Designing a nanobody against a Chloroflexota glycerophosphodiester phosphodiesterase

How does a binder grip a surface where charged side chains surround a stretch of glycine and alanine? Charged groups give up water reluctantly unless offered a partner, while small residues present little beyond backbone. This is the problem posed by a site on glycerophosphodiester phosphodiesterase from a Chloroflexota bacterium, and the binder is a 118-residue nanobody.

Target sequence, possibly one domain of the protein: MVSFYHPAIRKLREMEPRLQLGILEGARPLDPARMLREAGADVFSPHWGAMDRALVELVHSAGGAVGTWTVDDDTAVAWCKYCKPDSVFTNRPVEVGQALRS

Starting nanobody: QVKLEESGGGLVQAGGSLRLSCAASGSIDIINAMGWFRQAPGKEREFVADIRLDDGRTYYADSVKGRFTIYRDNYKNTVYLQMNSLKPEDTAVYYCNALSFSEAARYWGQGTQVTVSS

Folding the sequences together gives this model.
Amino acid sequence: MVSFYHPAIRKLREMEPRLQLGILEGARPLDPARMLREAGADVFSPHWGAMDRALVELVHSAGGAVGTWTVDDDTAVAWCKYCKPDSVFTNRPVEVGQALRS
Amino acid sequence: QVKLEESGGGLVQAGGSLRLSCAASGSIDIINAMGWFRQAPGKEREFVADIRLDDGRTYYADSVKGRFTIYRDNYKNTVYLQMNSLKPEDTAVYYCNALSFSEAARYWGQGTQVTVSS
């Protein structure tokens, strides 16, 4: 379950201790680990253009995961190879999956 | 379904060492990361360490860096937390956990108590 409306994620966490919850974000926050903790979320889901390697490391050091979106072109794929998120959201799963493994 | 069983907790003097173990069973092929959180009385559960099962990357909370080491046994789907130079503030219930992206779930063990006396 992912949302741009982080308060809904926090409410869901209070109801569902085991569910994997994610927060979506289009801008690069100053403190992604704090955002994750305050929402009670497991996954930080930045737009790939707002992702950098430092963001990924900060989220991982807080026990979270990074799932980035929307990874559909070669530029986004190359950026993911550099930043090493845990998962990608894509409209082209076969093509992008192959490109990420090469 | 993933089941996690922790072991290795106990009482130890400050400066001592303990090794925690967590064995995963069930649908273990869906697990992407395994690790540890801890919770002291009256405090929120906090991240300790984890290991990514695809490439072996490890991550640690700042409070344990240099003292704790997480590693895995490739044959038994078991992760270990070696805890050295233990301090009274490390006293907590330690929970093993596993993260699965495909199941959209984080799985928890029942916890093992670690008590560090001064």

Every structure here is computed, and every effect on binding is predicted from those structures rather than measured. Numbering runs sequentially along each chain, without an antibody scheme.

At the start, the binder's framework residue Phe47 rests on target Ser61, Ala62 and Gly63. In the CDR2 loop, Arg52 lies against target His60, hydrogen-bonds to the Gly64 backbone and forms a salt bridge with Asp86. Binder Tyr59 covers target Glu57, His60 and Ser61, hydrogen-bonding to Glu57 and His60. In CDR3, Phe101 meets target Ala65 and Asp86, while Arg106 pairs with target Asp42 and bonds to the Gly63 backbone.

All changes are in the binder. Each mutant is made from and compared with the working design, meaning the best so far.

1. Problem: Characterise the effect of p.Arg52Glu, p.Leu99Gln, p.Ser100Gln and p.Phe101Tyr on binding. Solution: Strongly unfavourable; predicted binding suffers greatly. The mutant cannot be placed reliably on the target, so only the old contacts offer guidance. Glutamate would put a negative charge where Arg52 pairs with target Asp86, plausibly turning attraction into repulsion. The changes at 99 and 101 also add polarity beside target Ala65. The starting nanobody remains the working design.

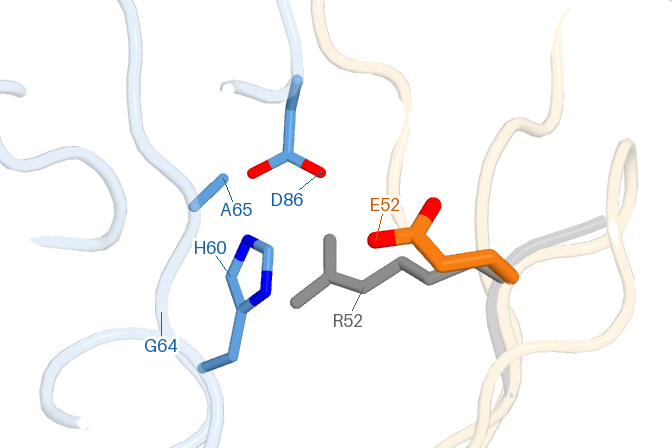
The p.Arg52Glu change overlaid on the earlier pose near target His60, Gly64 and Asp86, with the old side chain gray, the new one orange and target residues blue. Dashes in these pictures mark polar contacts in a single prediction; the text follows the consensus of the predictions, so the two can differ.

2. Problem: Do p.Arg57Ser, p.Ser100Thr and p.Ala105Pro confer improved recognition of the target? Solution: No, predicted recognition worsens, and the changes are dropped. Arg57 in CDR2 only grazes target His60 and Lys84, as Ser100 and Ala105 in CDR3 graze target Gln20. Such light contacts explain little, and the mutant has no dependable pose. Proline may restrict the shape of CDR3.

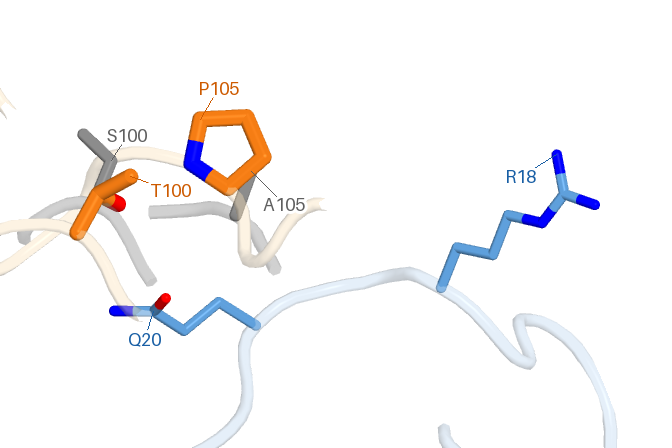
The p.Ala105Pro and p.Ser100Thr changes, with target Arg18 and Gln20.

3. Problem: Gain, loss or no change from p.Ile30Ser, p.Asp50Met, p.Glu103Leu and p.Ala105Ile? Solution: A predicted gain, and this mutant becomes the working design. Asp50 in CDR2 has no lasting contact, whereas Met50 settles against target His60 and Gly63. A flexible, nonpolar chain probably suits this patch better than a carboxylate that needs water. Positions 30 and 103 stay clear of the target, and 105 still just brushes its Gln20. Elsewhere, Arg52 trades its hydrogen bond to target Gly64 for one to His60, and the backbones of binder Ala104 and Gly109 bond to target Gln20 and Arg18, respectively. The credit belongs to the whole set.

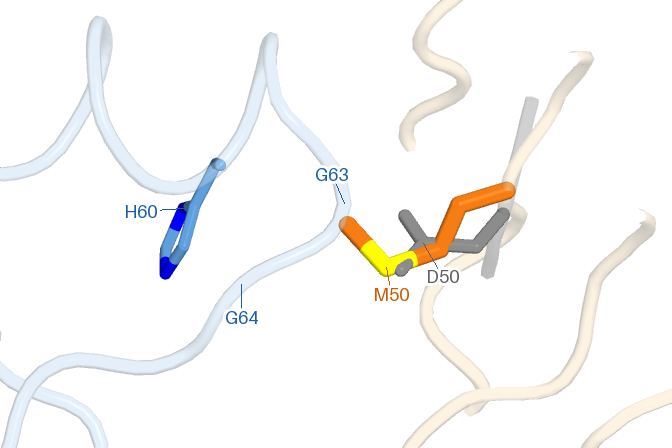
The p.Asp50Met change, with target His60, Gly63 and Gly64.

4. Problem: Evaluate p.Ile28Thr, p.Asp29Phe and p.Leu99Phe: better binder, worse binder, or equivalent? Solution: A far better binder, by prediction. Leu99 in CDR3 hardly reaches target Gln20 and Ala65, but Phe99 lies against Asp42 and Ala65, suggesting that a broad ring covers surface that leucine leaves open. Binder Ala104 loses its backbone bond to target Gln20. CDR1 positions 28 and 29 make no persistent contact before or after, though they could act indirectly. All three changes enter the working design.

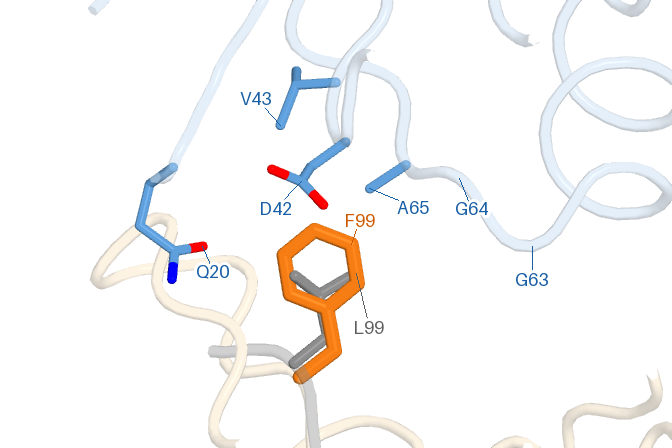
The p.Leu99Phe change, with target residues including Gln20, Asp42 and Ala65.

5. Problem: Characterise the effect of p.Arg52Asn, p.Phe99Thr and p.Arg106Lys on binding. Solution: Highly unfavourable; modelled binding falls sharply, and the working design stands. No trustworthy pose emerges. Asparagine cannot form the salt bridge to target Asp86, and threonine lacks the ring that covers Ala65. Lysine keeps the charge of Arg106, but may be less able than a branched guanidinium group to engage target Asp42 and the Gly63 backbone together.

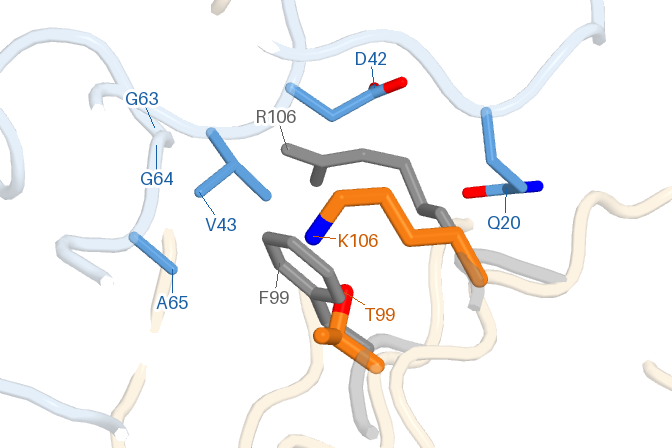
The p.Arg106Lys and p.Phe99Thr changes overlaid on the earlier pose, with target Gln20, Asp42, Gly63 and Ala65.

6. Problem: Do p.Met50Asp, p.Arg52Asp, p.Leu103Glu and p.Ile105Phe improve recognition? Solution: No, computed recognition is far worse, and nothing is kept. The mutant finds no convincing position. It gives up the methionine against target His60 and Gly63 and the arginine paired with Asp86, and its added carboxylates probably suit this partly acidic surface poorly. Positions 103 and 105 have little contact to lose.

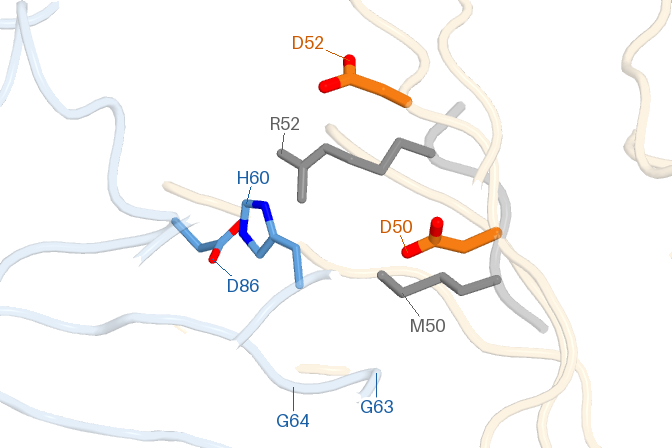
The p.Met50Asp and p.Arg52Asp changes, with target His60, Gly63, Gly64 and Asp86.

7. Problem: Gain, loss or no change from p.Arg52Lys, p.Tyr59Arg and p.Phe99Tyr? Solution: A large predicted loss, so the working design stays. The nanobody sits differently on the target. Lys52 merely skims target Ala62 instead of bonding to His60 and Asp86, Arg59 holds no steady contact, and Tyr99 scarcely reaches target Asp42. Conserving charge at 52 and aromaticity at 99 does not preserve the interface, at least when Tyr59 also goes.

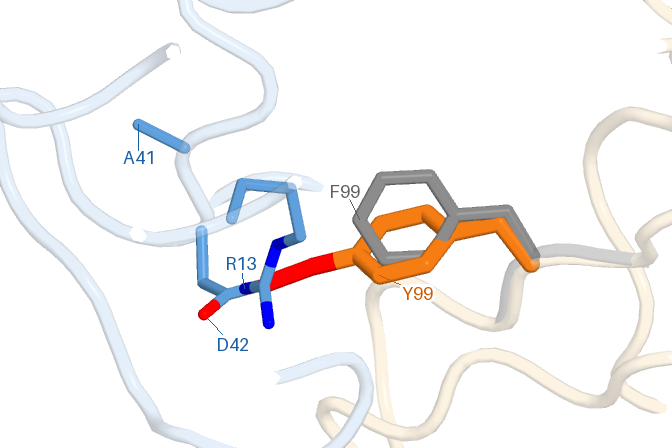
The p.Phe99Tyr change, with the old binder overlaid on the new pose beside target Arg13, Ala41 and Asp42.

8. Problem: Evaluate p.Arg52Asn, p.Phe101His and p.Arg106Asn: better, worse or equivalent? Solution: A much worse binder is predicted, and it is set aside. Its placement is uncertain, but neutral asparagines cannot replace the salt bridges to target Asp86 and Asp42. Histidine also offers target Ala65 a smaller, more polar ring than Phe101 does, which may add to the cost.

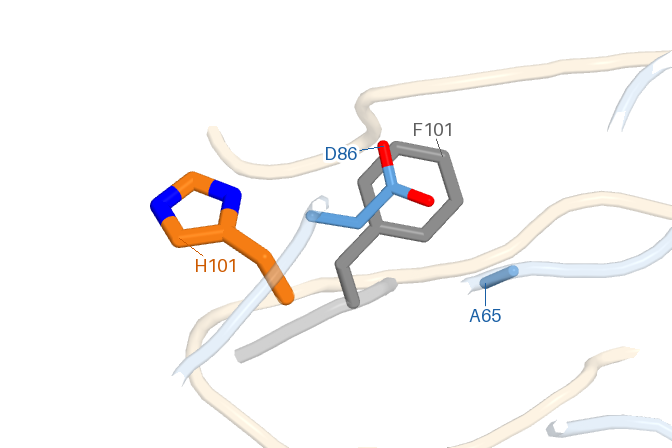
The p.Phe101His change overlaid on the earlier pose, with target Ala65 and Asp86.

9. Problem: Characterise the effect of p.Arg52Tyr, p.Arg57Ser, p.Tyr59His and p.Phe99Asn. Solution: Very unfavourable; expected binding drops steeply, and none is retained. Without a reliable pose, the likely causes are the missing charge opposite target Asp86, a shorter ring over its Glu57, His60 and Ser61, and a small amide facing its Ala65. Binder Arg57, which only brushes target Glu57, probably matters less.

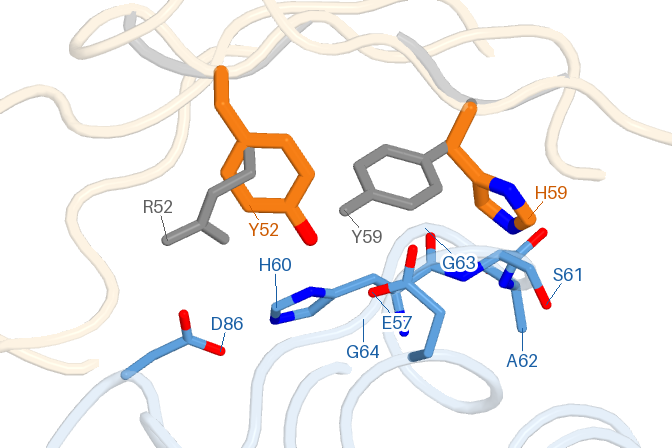
The p.Arg52Tyr and p.Tyr59His changes overlaid on the earlier pose, with target Glu57, His60, Ser61 and Asp86.

10. Problem: Do p.Phe29Asp, p.Met50Asp and p.Phe99Leu confer improved recognition? Solution: No, predicted recognition worsens greatly, and the working design holds. These starting residues reduce close packing to glancing contact, for Asp50 at target His60 and Gly63 and for Leu99 at target Gln20 and Ala65. Position 29 remains out of contact. Binder Arg45 loses its bond to the target's Pro17 backbone, and the Arg106 backbone releases target Gln20. Arg45 also escapes the like charge of target Arg13, apparently too little compensation.

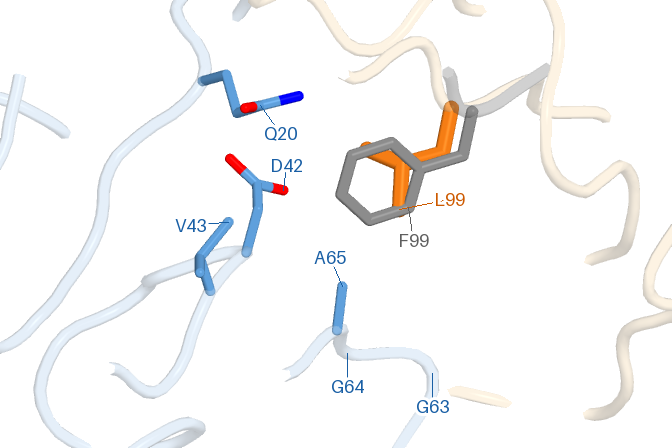
The p.Phe99Leu change, with target residues including Gln20, Asp42 and Ala65.

11. Problem: Gain, loss or no change from p.Met50Asp, p.Phe99Ala and p.Ile105Ala? Solution: A heavy loss in computed binding, so the mutant is discarded. No clear pose is found. A methyl group at 99 is unlikely to span target Asp42 and Ala65, while Asp50 replaces nonpolar packing at target His60 and Gly63 with charge. Ile105 has only a faint contact with target Gln20 to surrender.

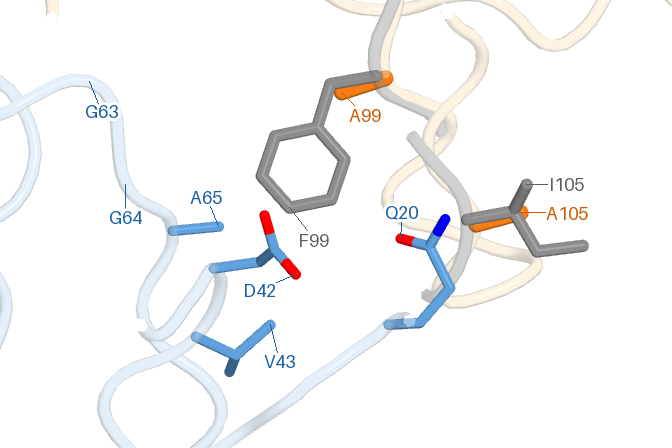
The p.Phe99Ala and p.Ile105Ala changes overlaid on the earlier pose, with target Gln20, Asp42 and Ala65.

12. Problem: Evaluate p.Arg52Leu, p.Tyr59Phe and p.Phe101Ile: better binder, worse binder, or equivalent? Solution: A far worse predicted binder, which is not adopted. Its orientation is unresolved. Leucine cannot reproduce the polar bonds to target His60 and Asp86, Phe59 lacks the hydroxyl for bonding to target Glu57, and Ile101 replaces a flat ring with a branched chain. Hydrophobicity alone seems insufficient at these positions.

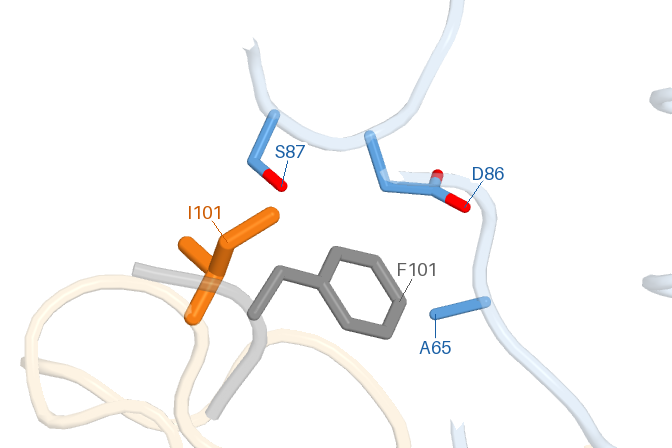
The p.Phe101Ile change overlaid on the earlier pose, with target Ala65, Asp86 and Ser87.

13. Problem: Characterise the effect of p.Thr28Ile, p.Met50Asp and p.Ile105Ala. Solution: Strongly unfavourable for predicted binding; the working design is unchanged. The mutant has no secure pose despite retaining Phe99 and the salt-bridging arginines. Among the replaced residues, only Met50 presses on the target, at His60 and Gly63. Its removal is therefore the simplest explanation, though the other changes may contribute.

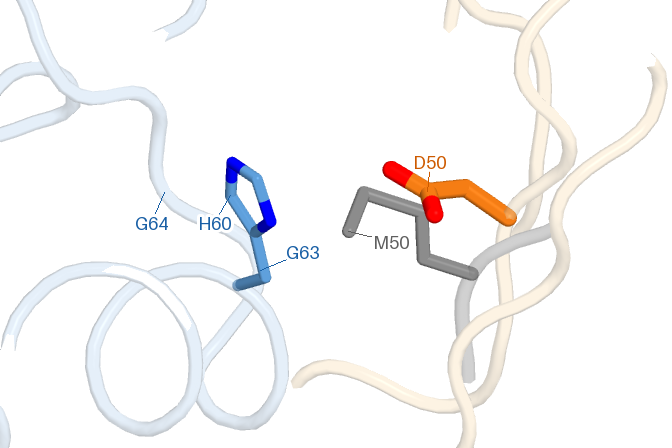
The p.Met50Asp change, with target His60, Gly63 and Gly64.

14. Problem: Do p.Tyr59Asp, p.Phe99Ile and p.Phe101Leu improve recognition of the target? Solution: No, modelled recognition is much poorer, and the changes are dropped. There is no dependable pose to inspect, but Asp59 would face the like charge of target Glu57. Isoleucine and leucine keep positions 99 and 101 nonpolar, yet probably cover less surface around target Ala65 than the rings do.

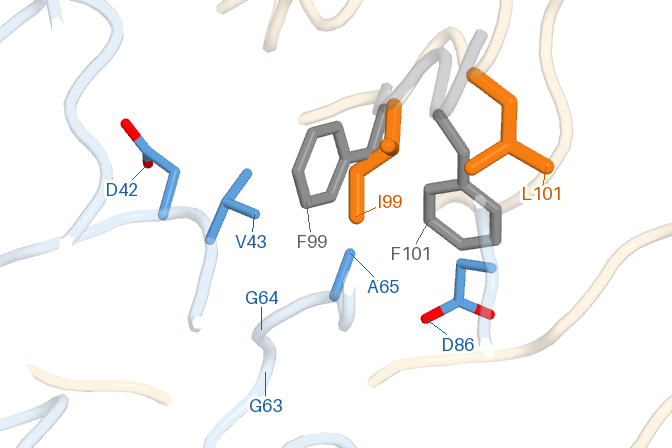
The p.Phe101Leu and p.Phe99Ile changes overlaid on the earlier pose, with target Asp42, Ala65 and Asp86.

15. Problem: Gain, loss or no change from p.Arg52Glu, p.Tyr59Phe, p.Phe101Leu and p.Ile105Lys? Solution: A large loss is predicted, and nothing carries forward. The binding geometry is uncertain. As in mutant 1, Glu52 may repel target Asp86. The hydroxyl facing target Glu57 and the Phe101 ring also disappear, while the effect of lysine near target Gln20 cannot be separated from the rest.

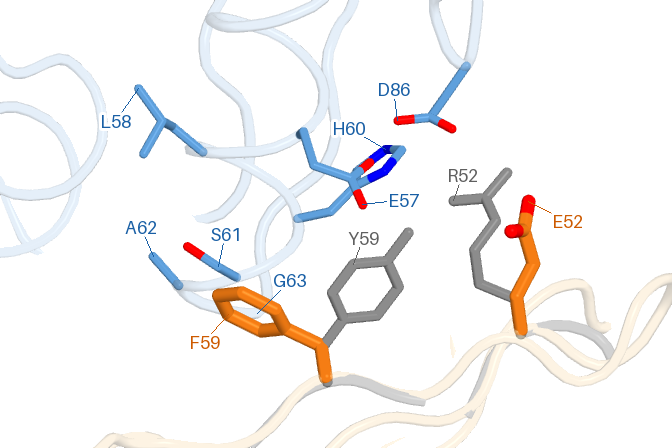
The p.Tyr59Phe and p.Arg52Glu changes overlaid on the earlier pose, with target Glu57, His60, Ser61 and Asp86.

16. Problem: Evaluate p.Phe29Asp, p.Met50Asp, p.Leu103Glu and p.Ile105Ala: better, worse or equivalent? Solution: Far worse in expected binding, leaving the working design in place. The mutant cannot be positioned with confidence. Phe29 and Leu103 have no stable contacts, and Ile105 only skims target Gln20, so suspicion again falls on losing Met50. The added negative charge could also matter.

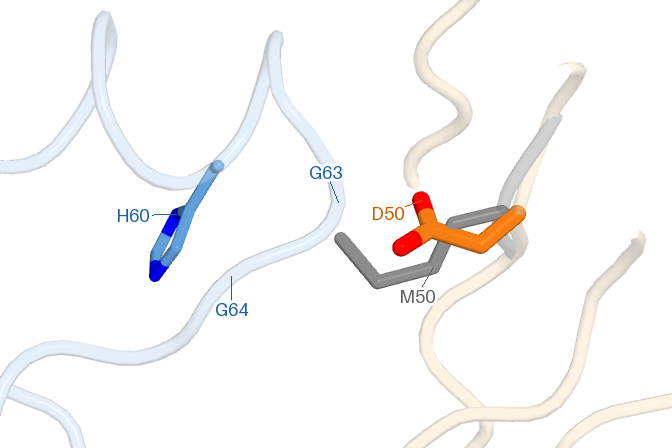
The p.Met50Asp change overlaid on the earlier pose, with target His60, Gly63 and Gly64.

17. Problem: Characterise the effect of p.Met50Asp, p.Asp55Ser, p.Leu103Glu and p.Ile105Leu. Solution: Unfavourable; predicted binding suffers, and the mutant is not kept. Position 50 loses contact with target His60 and Gly63, and 55 has none either way. Binder Arg45 leaves target Pro17 and Arg13, and Arg106 loses its backbone bond to target Gln20. In return, the Glu103 backbone bonds to that glutamine, Leu105 rests on target Arg18 and Leu19, and Arg52 and Tyr59 gain hydrogen bonds to the target's Gly64 backbone and His60, respectively. These additions may explain why the loss is smaller than in other mutants that restore Asp50.

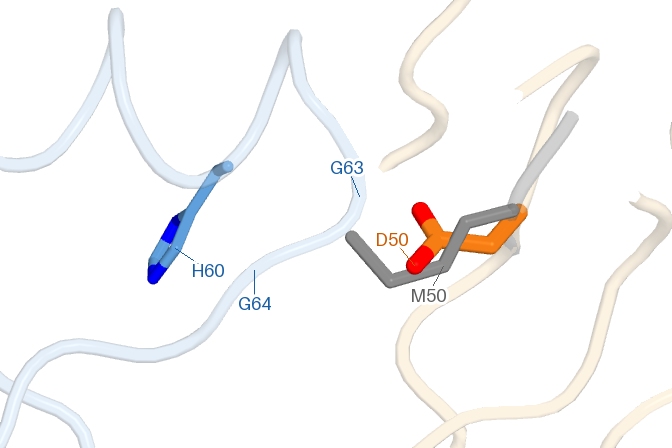
The p.Met50Asp change, shown beside target His60, Gly63 and Gly64.

18. Problem: Do p.Arg52His, p.Tyr59Ser and p.Ile105Ser confer improved recognition? Solution: No, predicted recognition is far worse. His52 lies against target His60 but offers Asp86 a hydrogen bond in place of a salt bridge. Ser59 still meets target His60 while giving up Glu57 and Ser61, and binder Arg45 leaves target Pro17 and Arg13. The Ser105 backbone now bonds to target Gln20, and binder Phe37 meets target Gly63, but these apparently cannot offset the losses.

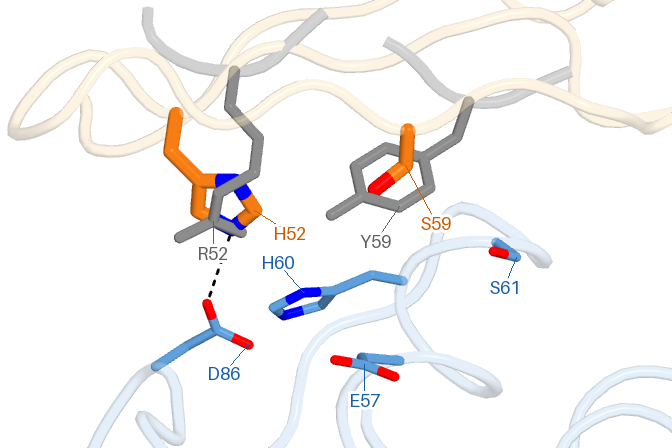
The p.Tyr59Ser and p.Arg52His changes, with target Glu57, His60, Ser61 and Asp86.

The best design overall is mutant 4, carrying p.Ile28Thr, p.Asp29Phe, p.Ile30Ser, p.Asp50Met, p.Leu99Phe, p.Glu103Leu and p.Ala105Ile. It is predicted to bind far better than the start, with moderate confidence in the modelled interface.

Final sequence: QVKLEESGGGLVQAGGSLRLSCAASGSTFSINAMGWFRQAPGKEREFVAMIRLDDGRTYYADSVKGRFTIYRDNYKNTVYLQMNSLKPEDTAVYYCNAFSFSLAIRYWGQGTQVTVSS

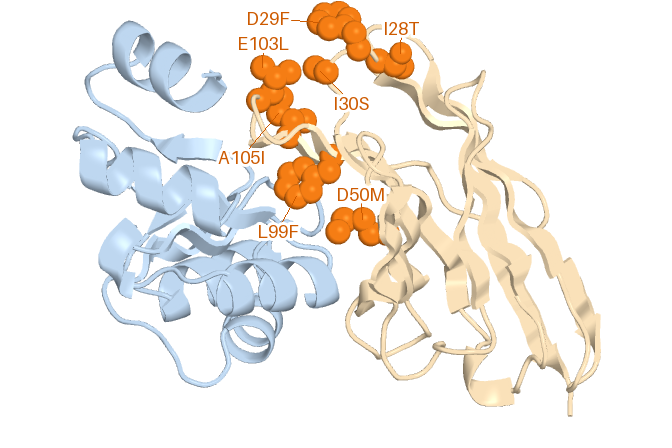
The whole final complex, with the target pale blue, the binder pale orange and side chains that differ from the start as orange spheres.

What does this target want from a binder? The predictions favour arginine at 52 and 106, pairing with target Asp86 and Asp42, and tyrosine at 59, offering both ring and hydroxyl to the target helix around Glu57. Around the target's small residues they favour substantial nonpolar side chains: methionine at 50 against target His60 and Gly63, and phenylalanine at 99 and 101 around target Ala65. The framework takes part too. Its Phe47 covers target Ser61 to Gly63, Glu44 pairs with target Arg10, Arg45 bonds to the target's Pro17 backbone, and Trp108 and Gly109 engage target Arg18.

The predictions disfavour acidic residues at 50, 52 and 59, smaller or more polar replacements for the rings at 99 and 101, and loss of either salt-bridging arginine. Even conservative substitutions at these positions deserve caution, although every mutant combines several changes and no individual preference is isolated. The contacts say little about what positions 28 to 30, 103 and 105 need. Overall, the favoured binder covers the glycine and alanine stretch closely while giving the neighbouring carboxylates charged or hydrogen-bonding partners.